# Reading a minibinder interface with Leptospira 4a-hydroxytetrahydrobiopterin dehydratase

The target is 4a-hydroxytetrahydrobiopterin dehydratase from Leptospira: MGNSPVPHSVEQIRKELPPTWKITTVDAVSKIVRVYKLSQYLDGIKVITVLANLANDMDHHPEILLSYSSVRVEVYTHSLKGLSSFDLQFALSAENLLSDL

The starting design is a 93-residue minibinder: MTARVELAPGIFVRVSAEEAHLEDERGRPLVIEGDHSAYFNFLVLTYKRLLRAEATGDPARIAKNRRHFERAAAALRRVVQRAAAEGEISLEQ

The site is mostly helical. On the target, a stretch from Ser85 to Asp100 mixes nonpolar Leu88, Leu92 and Leu97 with polar Gln89, Ser93, Asn96 and Ser99. The target also contributes acidic Glu16 and Asp57, and loop residues such as Val6 and His8. The binder meets this surface with a loop and two helices.

Every structure and effect described here is predicted, and none comes from a measurement. Each mutant makes one swap in the current lead, meaning the best binder design so far.

## 1. His68 to Tyr

Predicted binding deteriorates sharply after the swap of His68 to Tyr. In the starting design, this helix 2 histidine rests against target Asn96 and Leu97 and makes a backbone hydrogen bond with that asparagine. The mutant cannot be placed reliably on the target, so there are no new contacts to interpret. The larger ring may fit poorly.

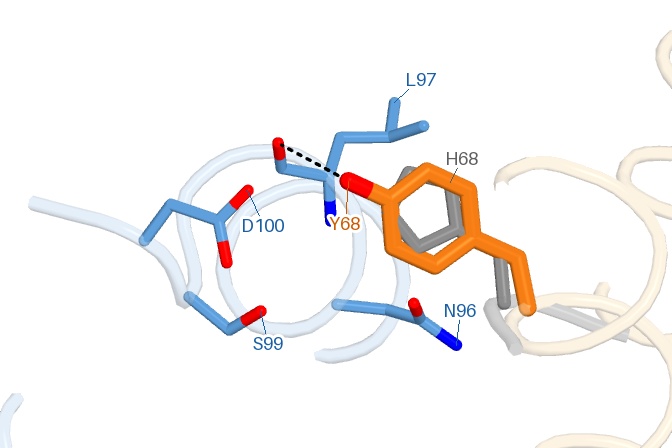
His68 to Tyr, with the old side chain in gray, the new one in orange, and target Asn96, Leu97, Ser99 and Asp100 in blue. These views use one predicted model apiece and draw its polar contacts as dashes; the text counts only contacts that most of the models share.

## 2. Phe42 to Glu

Predicted affinity for Phe42 to Glu is greatly improved. The phenylalanine, on helix 1, lies against target Leu92, Ser93 and Asn96. Glutamate gives up the leucine contact, stays against the serine, and hydrogen bonds to both the serine and the asparagine. Elsewhere, binder Asp35 gains contact with target His8, and binder Arg71 bonds to the backbone of target Asn96.

A likely explanation is that the ring covers polar groups without satisfying them, whereas a carboxylate gives them partners. This mutant becomes the current lead.

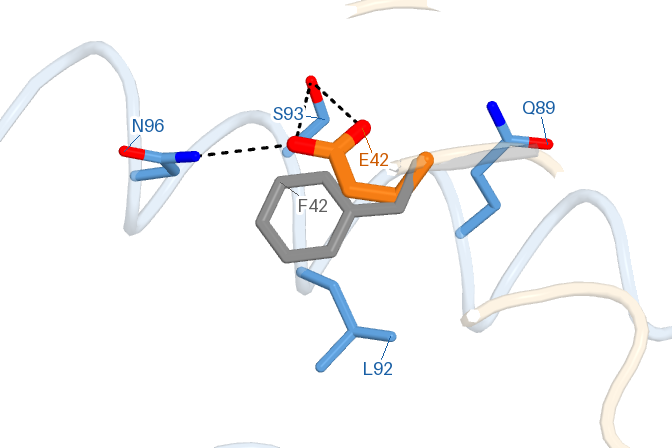
Phe42 to Glu, beside target Gln89, Leu92, Ser93 and Asn96.

## 3. His68 to Tyr, with Glu42 in place

Think of His68 to Tyr, now made in the new lead, as a large downgrade to predicted binding. This time the tyrosine can be placed. Like histidine, it lies against target Asn96 and Leu97 and keeps the backbone hydrogen bond. The contacts therefore do not explain the loss, though it appears with either residue at binder position 42.

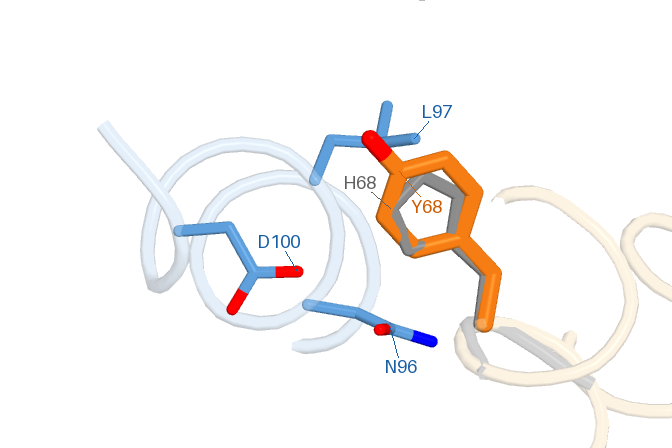
His68 to Tyr, beside target Asn96, Leu97 and Asp100.

## 4. Ala72 to Tyr

The binder bearing Ala72 to Tyr is predicted to engage the target far less tightly than the current lead does. The helix 2 alanine only grazes target Asn96, and with tyrosine no dependable bound arrangement emerges. One possibility is that there is room here for a methyl group and little else.

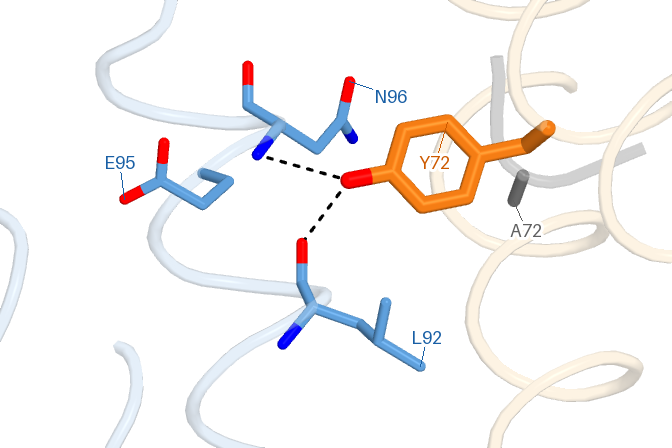
Ala72 to Tyr, near target Leu92, Glu95 and Asn96.

## 5. Asp35 to Ala

Per the model, Asp35 to Ala probably impairs recognition of the target severely. The aspartate sits in a binder loop and leans on target Val6 and His8. Alanine merely brushes target His8 and Gln12. Binder Asn41 gains packing and a backbone hydrogen bond with target Gln89, but this does not compensate. Aspartate's reach or polarity may help seat the two loops together.

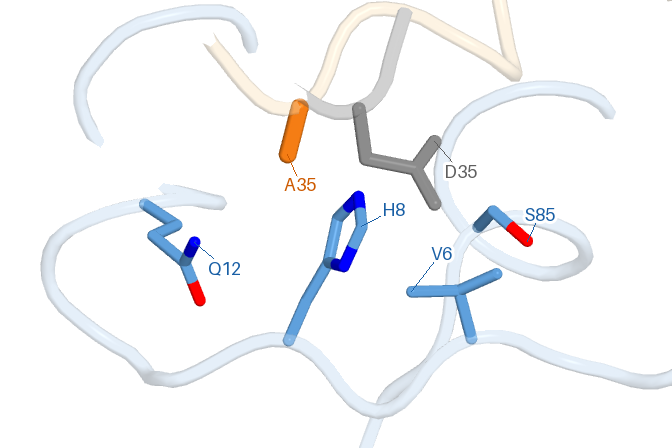
Asp35 to Ala, with target Val6, His8, Gln12 and Ser85.

## 6. Arg71 to Ser

Computed binding deteriorates after Arg71 to Ser. From helix 2, the arginine lies along target Asn96 and bonds to its backbone, hydrogen bonds to target Ser99, and forms a salt bridge with target Asp100. Serine retains only a faint contact with the asparagine. Being polar is apparently insufficient: reaching all these partners seems to take a long chain with a charged, hydrogen-donating tip.

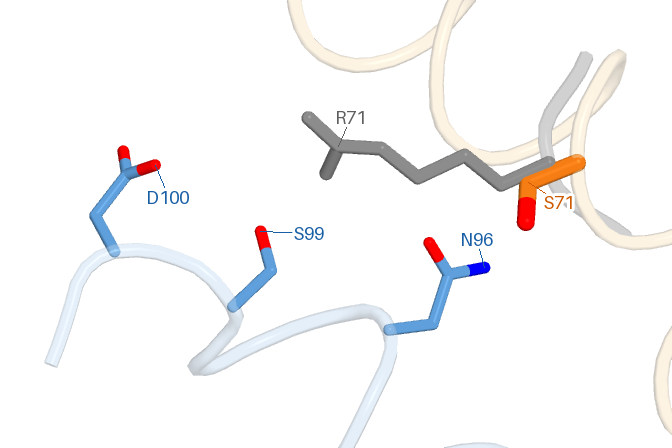
Arg71 to Ser, with target Asn96, Ser99 and Asp100.

## 7. Leu45 to Phe

Predicted affinity for Leu45 to Phe is compromised. The helix 1 leucine rests on target Asp57. Phenylalanine keeps that contact and also reaches target Met1, Leu54 and Met58, while binder Tyr39 gains a hydrogen bond to the backbone of target Glu16. These additions do not explain the decline. The rigid ring may fit less comfortably than leucine despite touching more of the target.

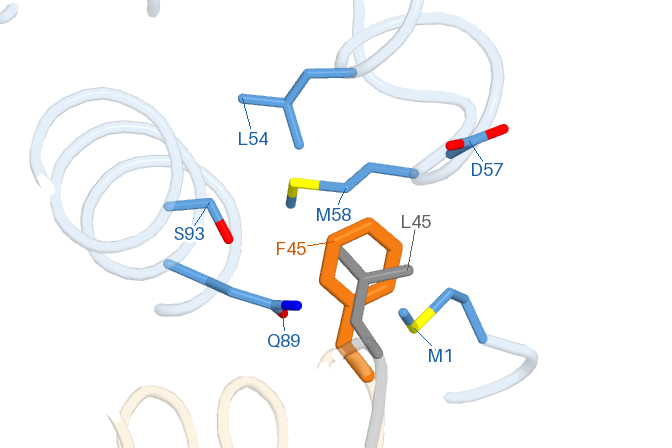
Leu45 to Phe, among target Met1, Leu54, Asp57, Met58, Gln89 and Ser93.

## 8. Ala75 to Gln

Think of Ala75 to Gln as an upgrade to predicted binding. The helix 2 alanine has no consistent contact with the target, and glutamine just reaches target Leu92. So light a touch hardly accounts for the gain, although a flexible polar side chain may suit the rim of an interface, where it can remain hydrated. This mutant becomes the current lead, carrying both Glu42 and Gln75.

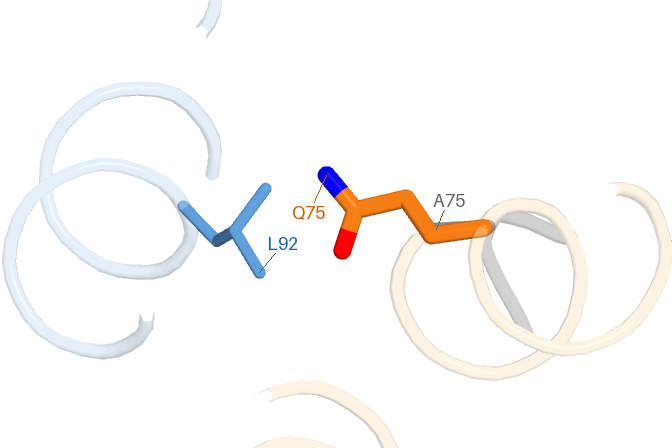
Ala75 to Gln, near target Leu92.

## 9. Lys48 to Arg

The binder bearing Lys48 to Arg is expected to hold the target less tightly than the current lead does. Neither side chain makes lasting contact with the target, and both are positively charged. However, binder Tyr39 loses its packing against target Glu16, which suggests that even a conservative swap can act indirectly on the interface.

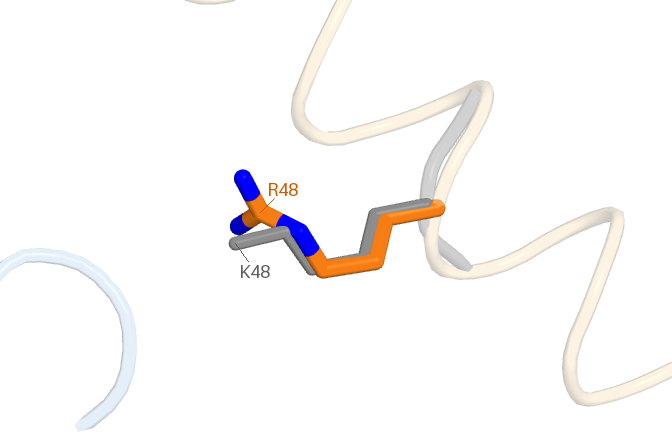
Lys48 to Arg, with no target residue close enough to be drawn.

## 10. Ala38 to Glu

Per the model, Ala38 to Glu probably does major harm to recognition of the target. The helix 1 alanine nestles against target Leu88 and Gln89. Glutamate keeps both contacts and adds packing and a hydrogen bond with target His8, while binder Asn41 bonds to the backbone of target Gly2. Fitting a larger, charged group beside a leucine may cost more than the new bonds repay.

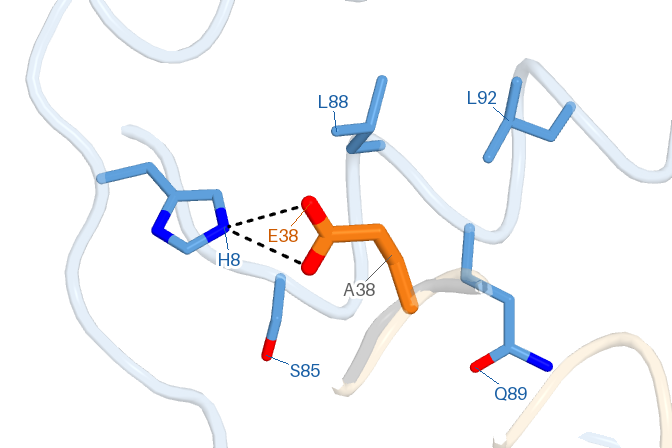
Ala38 to Glu, among target His8, Ser85, Leu88, Gln89 and Leu92.

## 11. Thr46 to Asn

Predicted binding remains comparable after Thr46 to Asn. At this helix 1 position, both residues only skim target Asn96. Trading one small polar side chain for another seems to matter little here, and the current lead keeps its threonine.

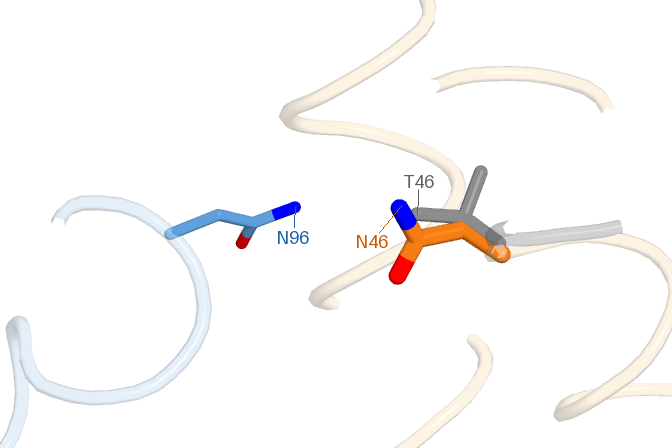
Thr46 to Asn, near target Asn96.

## 12. Tyr39 to Ala

Modelled affinity for Tyr39 to Ala is badly compromised. The helix 1 tyrosine does two jobs, hydrogen bonding to target Glu16 and packing against both that residue and target Leu92. Alanine scarcely reaches either. Binder His36 picks up a hydrogen bond to the glutamate, but presumably cannot replace the surface that the ring covers.

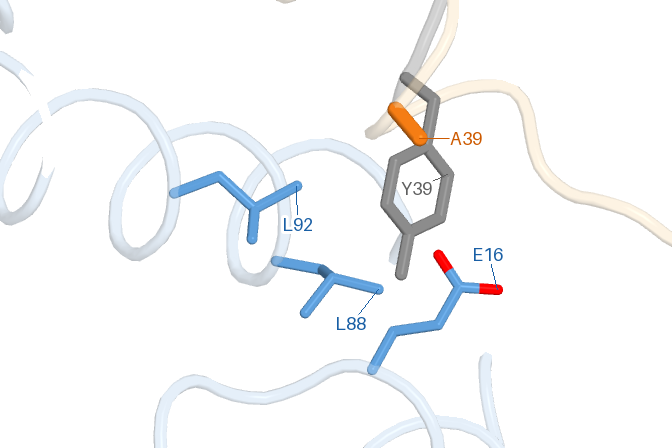
Tyr39 to Ala, with target Glu16, Leu88 and Leu92.

## 13. Asn41 to His

Think of Asn41 to His as a steep downgrade to computed binding. The helix 1 asparagine lightly touches target Gly2 and Gln89, whereas histidine packs against that glutamine and hydrogen bonds to it. The contacts look better and leave the outcome unexplained, so an added hydrogen bond is not enough to judge a swap by.

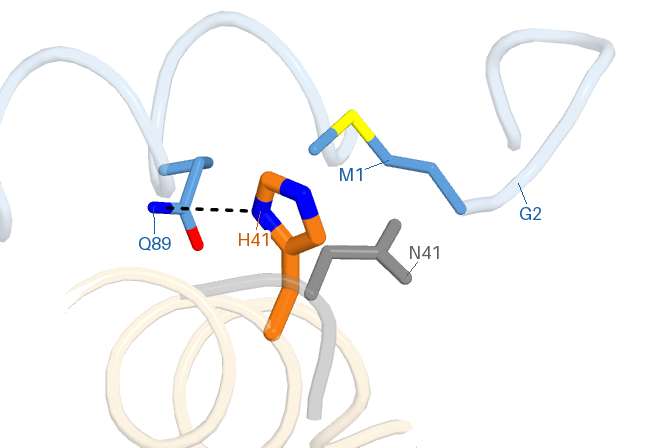
Asn41 to His, beside target Met1, Gly2 and Gln89.

## 14. Gln75 to Phe

The binder bearing Gln75 to Phe is predicted to engage the target less tightly than the current lead does. Where glutamine only grazes target Leu92 from helix 2, phenylalanine packs against it. Pairing a ring with a leucine looks attractive, but the result suggests that glutamine's benefit comes from something other than covering that residue, perhaps its polarity or flexibility.

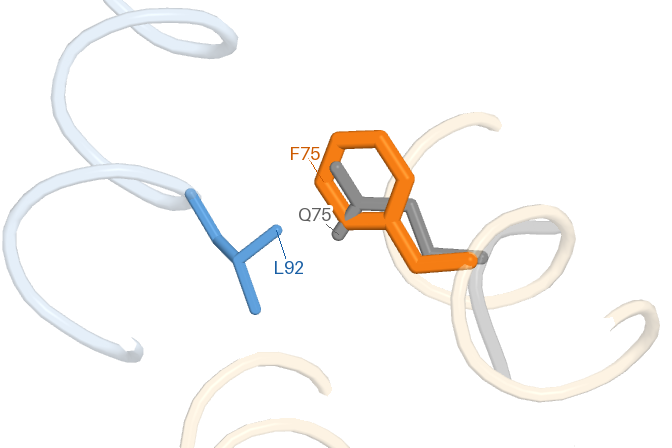
Gln75 to Phe, near target Leu92.

## 15. Leu45 to Val

Per the model, Leu45 to Val probably weakens recognition of the target greatly. Valine loses leucine's packing against target Asp57 and only brushes target Gln89. Elsewhere, binder Tyr39 bonds to the backbone of target Glu16 and binder Asn41 meets target Met1, without making up the loss. Valine is shorter and branches right beside the backbone, which may both limit its reach and suit helix 1 less well.

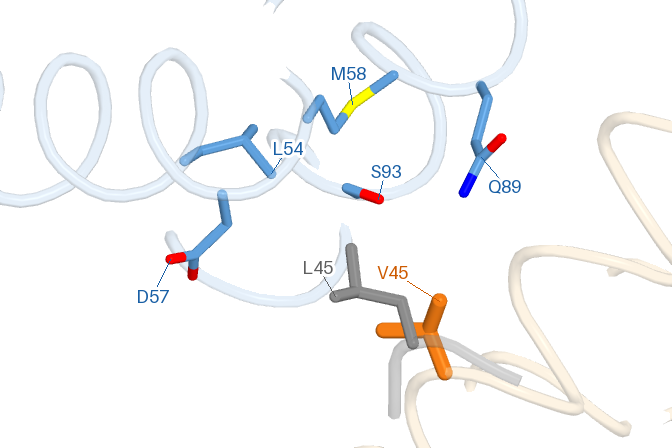
Leu45 to Val, with target Leu54, Asp57, Met58, Gln89 and Ser93.

## 16. Leu45 to Ile

Predicted binding deteriorates sharply after Leu45 to Ile. Like valine, isoleucine trades packing against target Asp57 for a glancing contact with target Gln89. The binder also loses the Arg49 salt bridge to target Asp57 and the Asp35 contact with target Val6, and its Tyr39 hydrogen bond moves to the backbone of target Glu16. It gains a Glu42 hydrogen bond to target Gln89 and Arg71 packing against target Ser99.

Isoleucine matches leucine in size, so shape is the likely issue. Both residues that branch beside the backbone lose the aspartate contact, and both fare worse than phenylalanine, which keeps it.

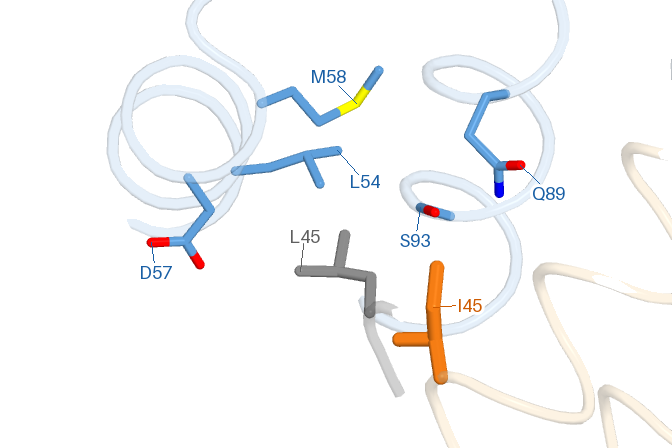
Leu45 to Ile, with target Leu54, Asp57, Met58, Gln89 and Ser93.

## 17. Tyr39 to Arg

Computed affinity for Tyr39 to Arg is compromised. Arginine keeps the packing against target Leu92 but loses tyrosine's contacts with target Glu16, forming no salt bridge despite the opposite charges. Binder Asn41, Glu42 and Leu45 gain packing, while binder Asp35 leaves target Val6 and binder Glu42 loses its hydrogen bond to target Ser93. The retained leucine contact may be why arginine costs less than alanine does here.

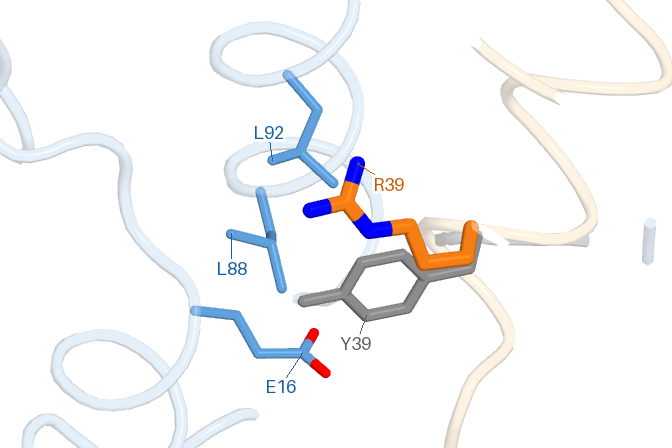
Tyr39 to Arg, beside target Glu16, Leu88 and Leu92.

## 18. Ala72 to Asp

Think of Ala72 to Asp as a large downgrade to modelled binding. Aspartate turns alanine's faint contact with target Asn96 into a hydrogen bond. Meanwhile, binder Arg71 shifts its bond from that asparagine's backbone to its side chain, and binder Glu42 gains contact with target Gln89. Since both tyrosine and aspartate fare badly at this position, limited space is a plausible common cause.

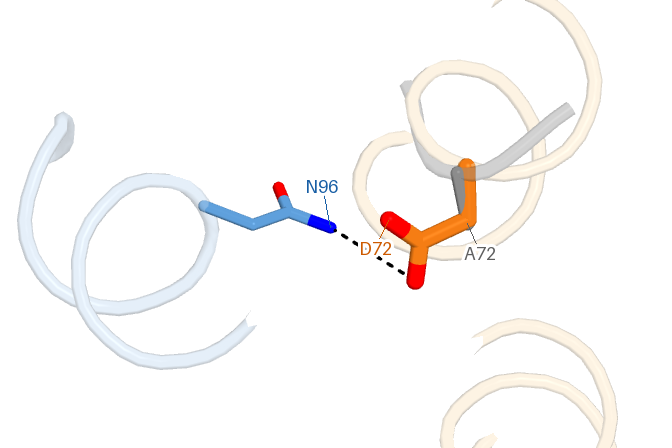
Ala72 to Asp, beside target Asn96.

## 19. Arg67 to Leu

The binder bearing Arg67 to Leu is predicted to engage the target about as tightly as the current lead does. The helix 2 arginine forms a salt bridge with target Asp100, which leucine hardly reaches. The bridge may be dispensable because binder Arg71 pairs with the same aspartate. The swap is not carried forward.

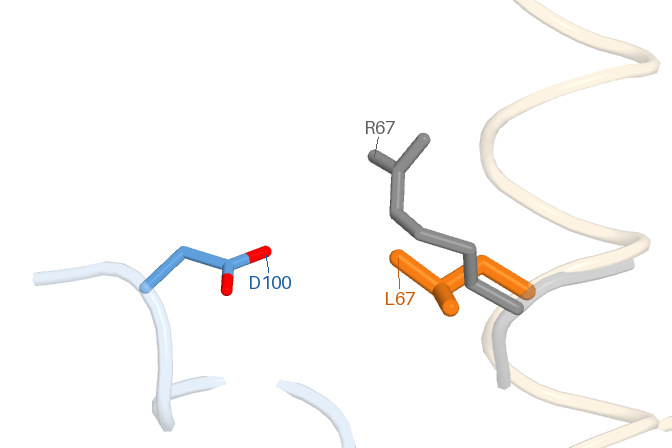
Arg67 to Leu, near target Asp100.

## The final design and what the target wants

The best design carries Phe42 to Glu and Ala75 to Gln. It has a confidently modelled interface and is predicted to bind far better than the starting design.

Its sequence is: MTARVELAPGIFVRVSAEEAHLEDERGRPLVIEGDHSAYFNELVLTYKRLLRAEATGDPARIAKNRRHFERAAAQLRRVVQRAAAEGEISLEQ

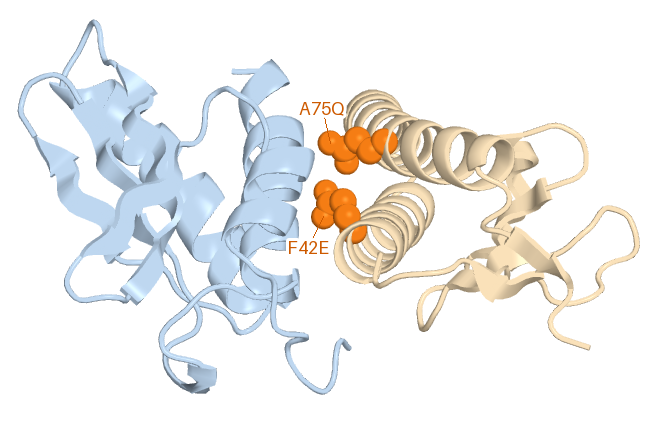
The whole final complex, with the target in pale blue, the binder in pale orange, and the changed side chains, Glu42 and Gln75, as orange spheres.

On binder helix 1, the predictions favor glutamate over phenylalanine at position 42, where it hydrogen bonds to target Ser93 in the final complex. Around it they favor a small Ala38 against target Leu88 and Gln89, a Tyr39 spanning target Glu16 and Leu92, and the particular shape of Leu45 against target Asp57. Binder Arg49 also pairs with that aspartate, though no swap tests it directly. In the binder loop, Asp35 is preferred to alanine beside target Val6 and His8.

On binder helix 2, the predictions favor His68 against target Asn96 and Leu97, a long, positive Arg71 reaching target Asn96, Ser99 and Asp100, a small Ala72, and a polar Gln75 at the rim. Binder positions 46 and 67 each tolerate the one alternative tried.

The predictions disfavor enlarging binder Ala38 or Ala72, shortening Asp35, Tyr39 or Arg71, and putting valine or isoleucine at position 45. They also disfavor arginine at 39 or 48, histidine at 41, phenylalanine at 45 or 75, and tyrosine at 68. Across this partly polar site, they reward matching shape and polarity more consistently than adding contacts.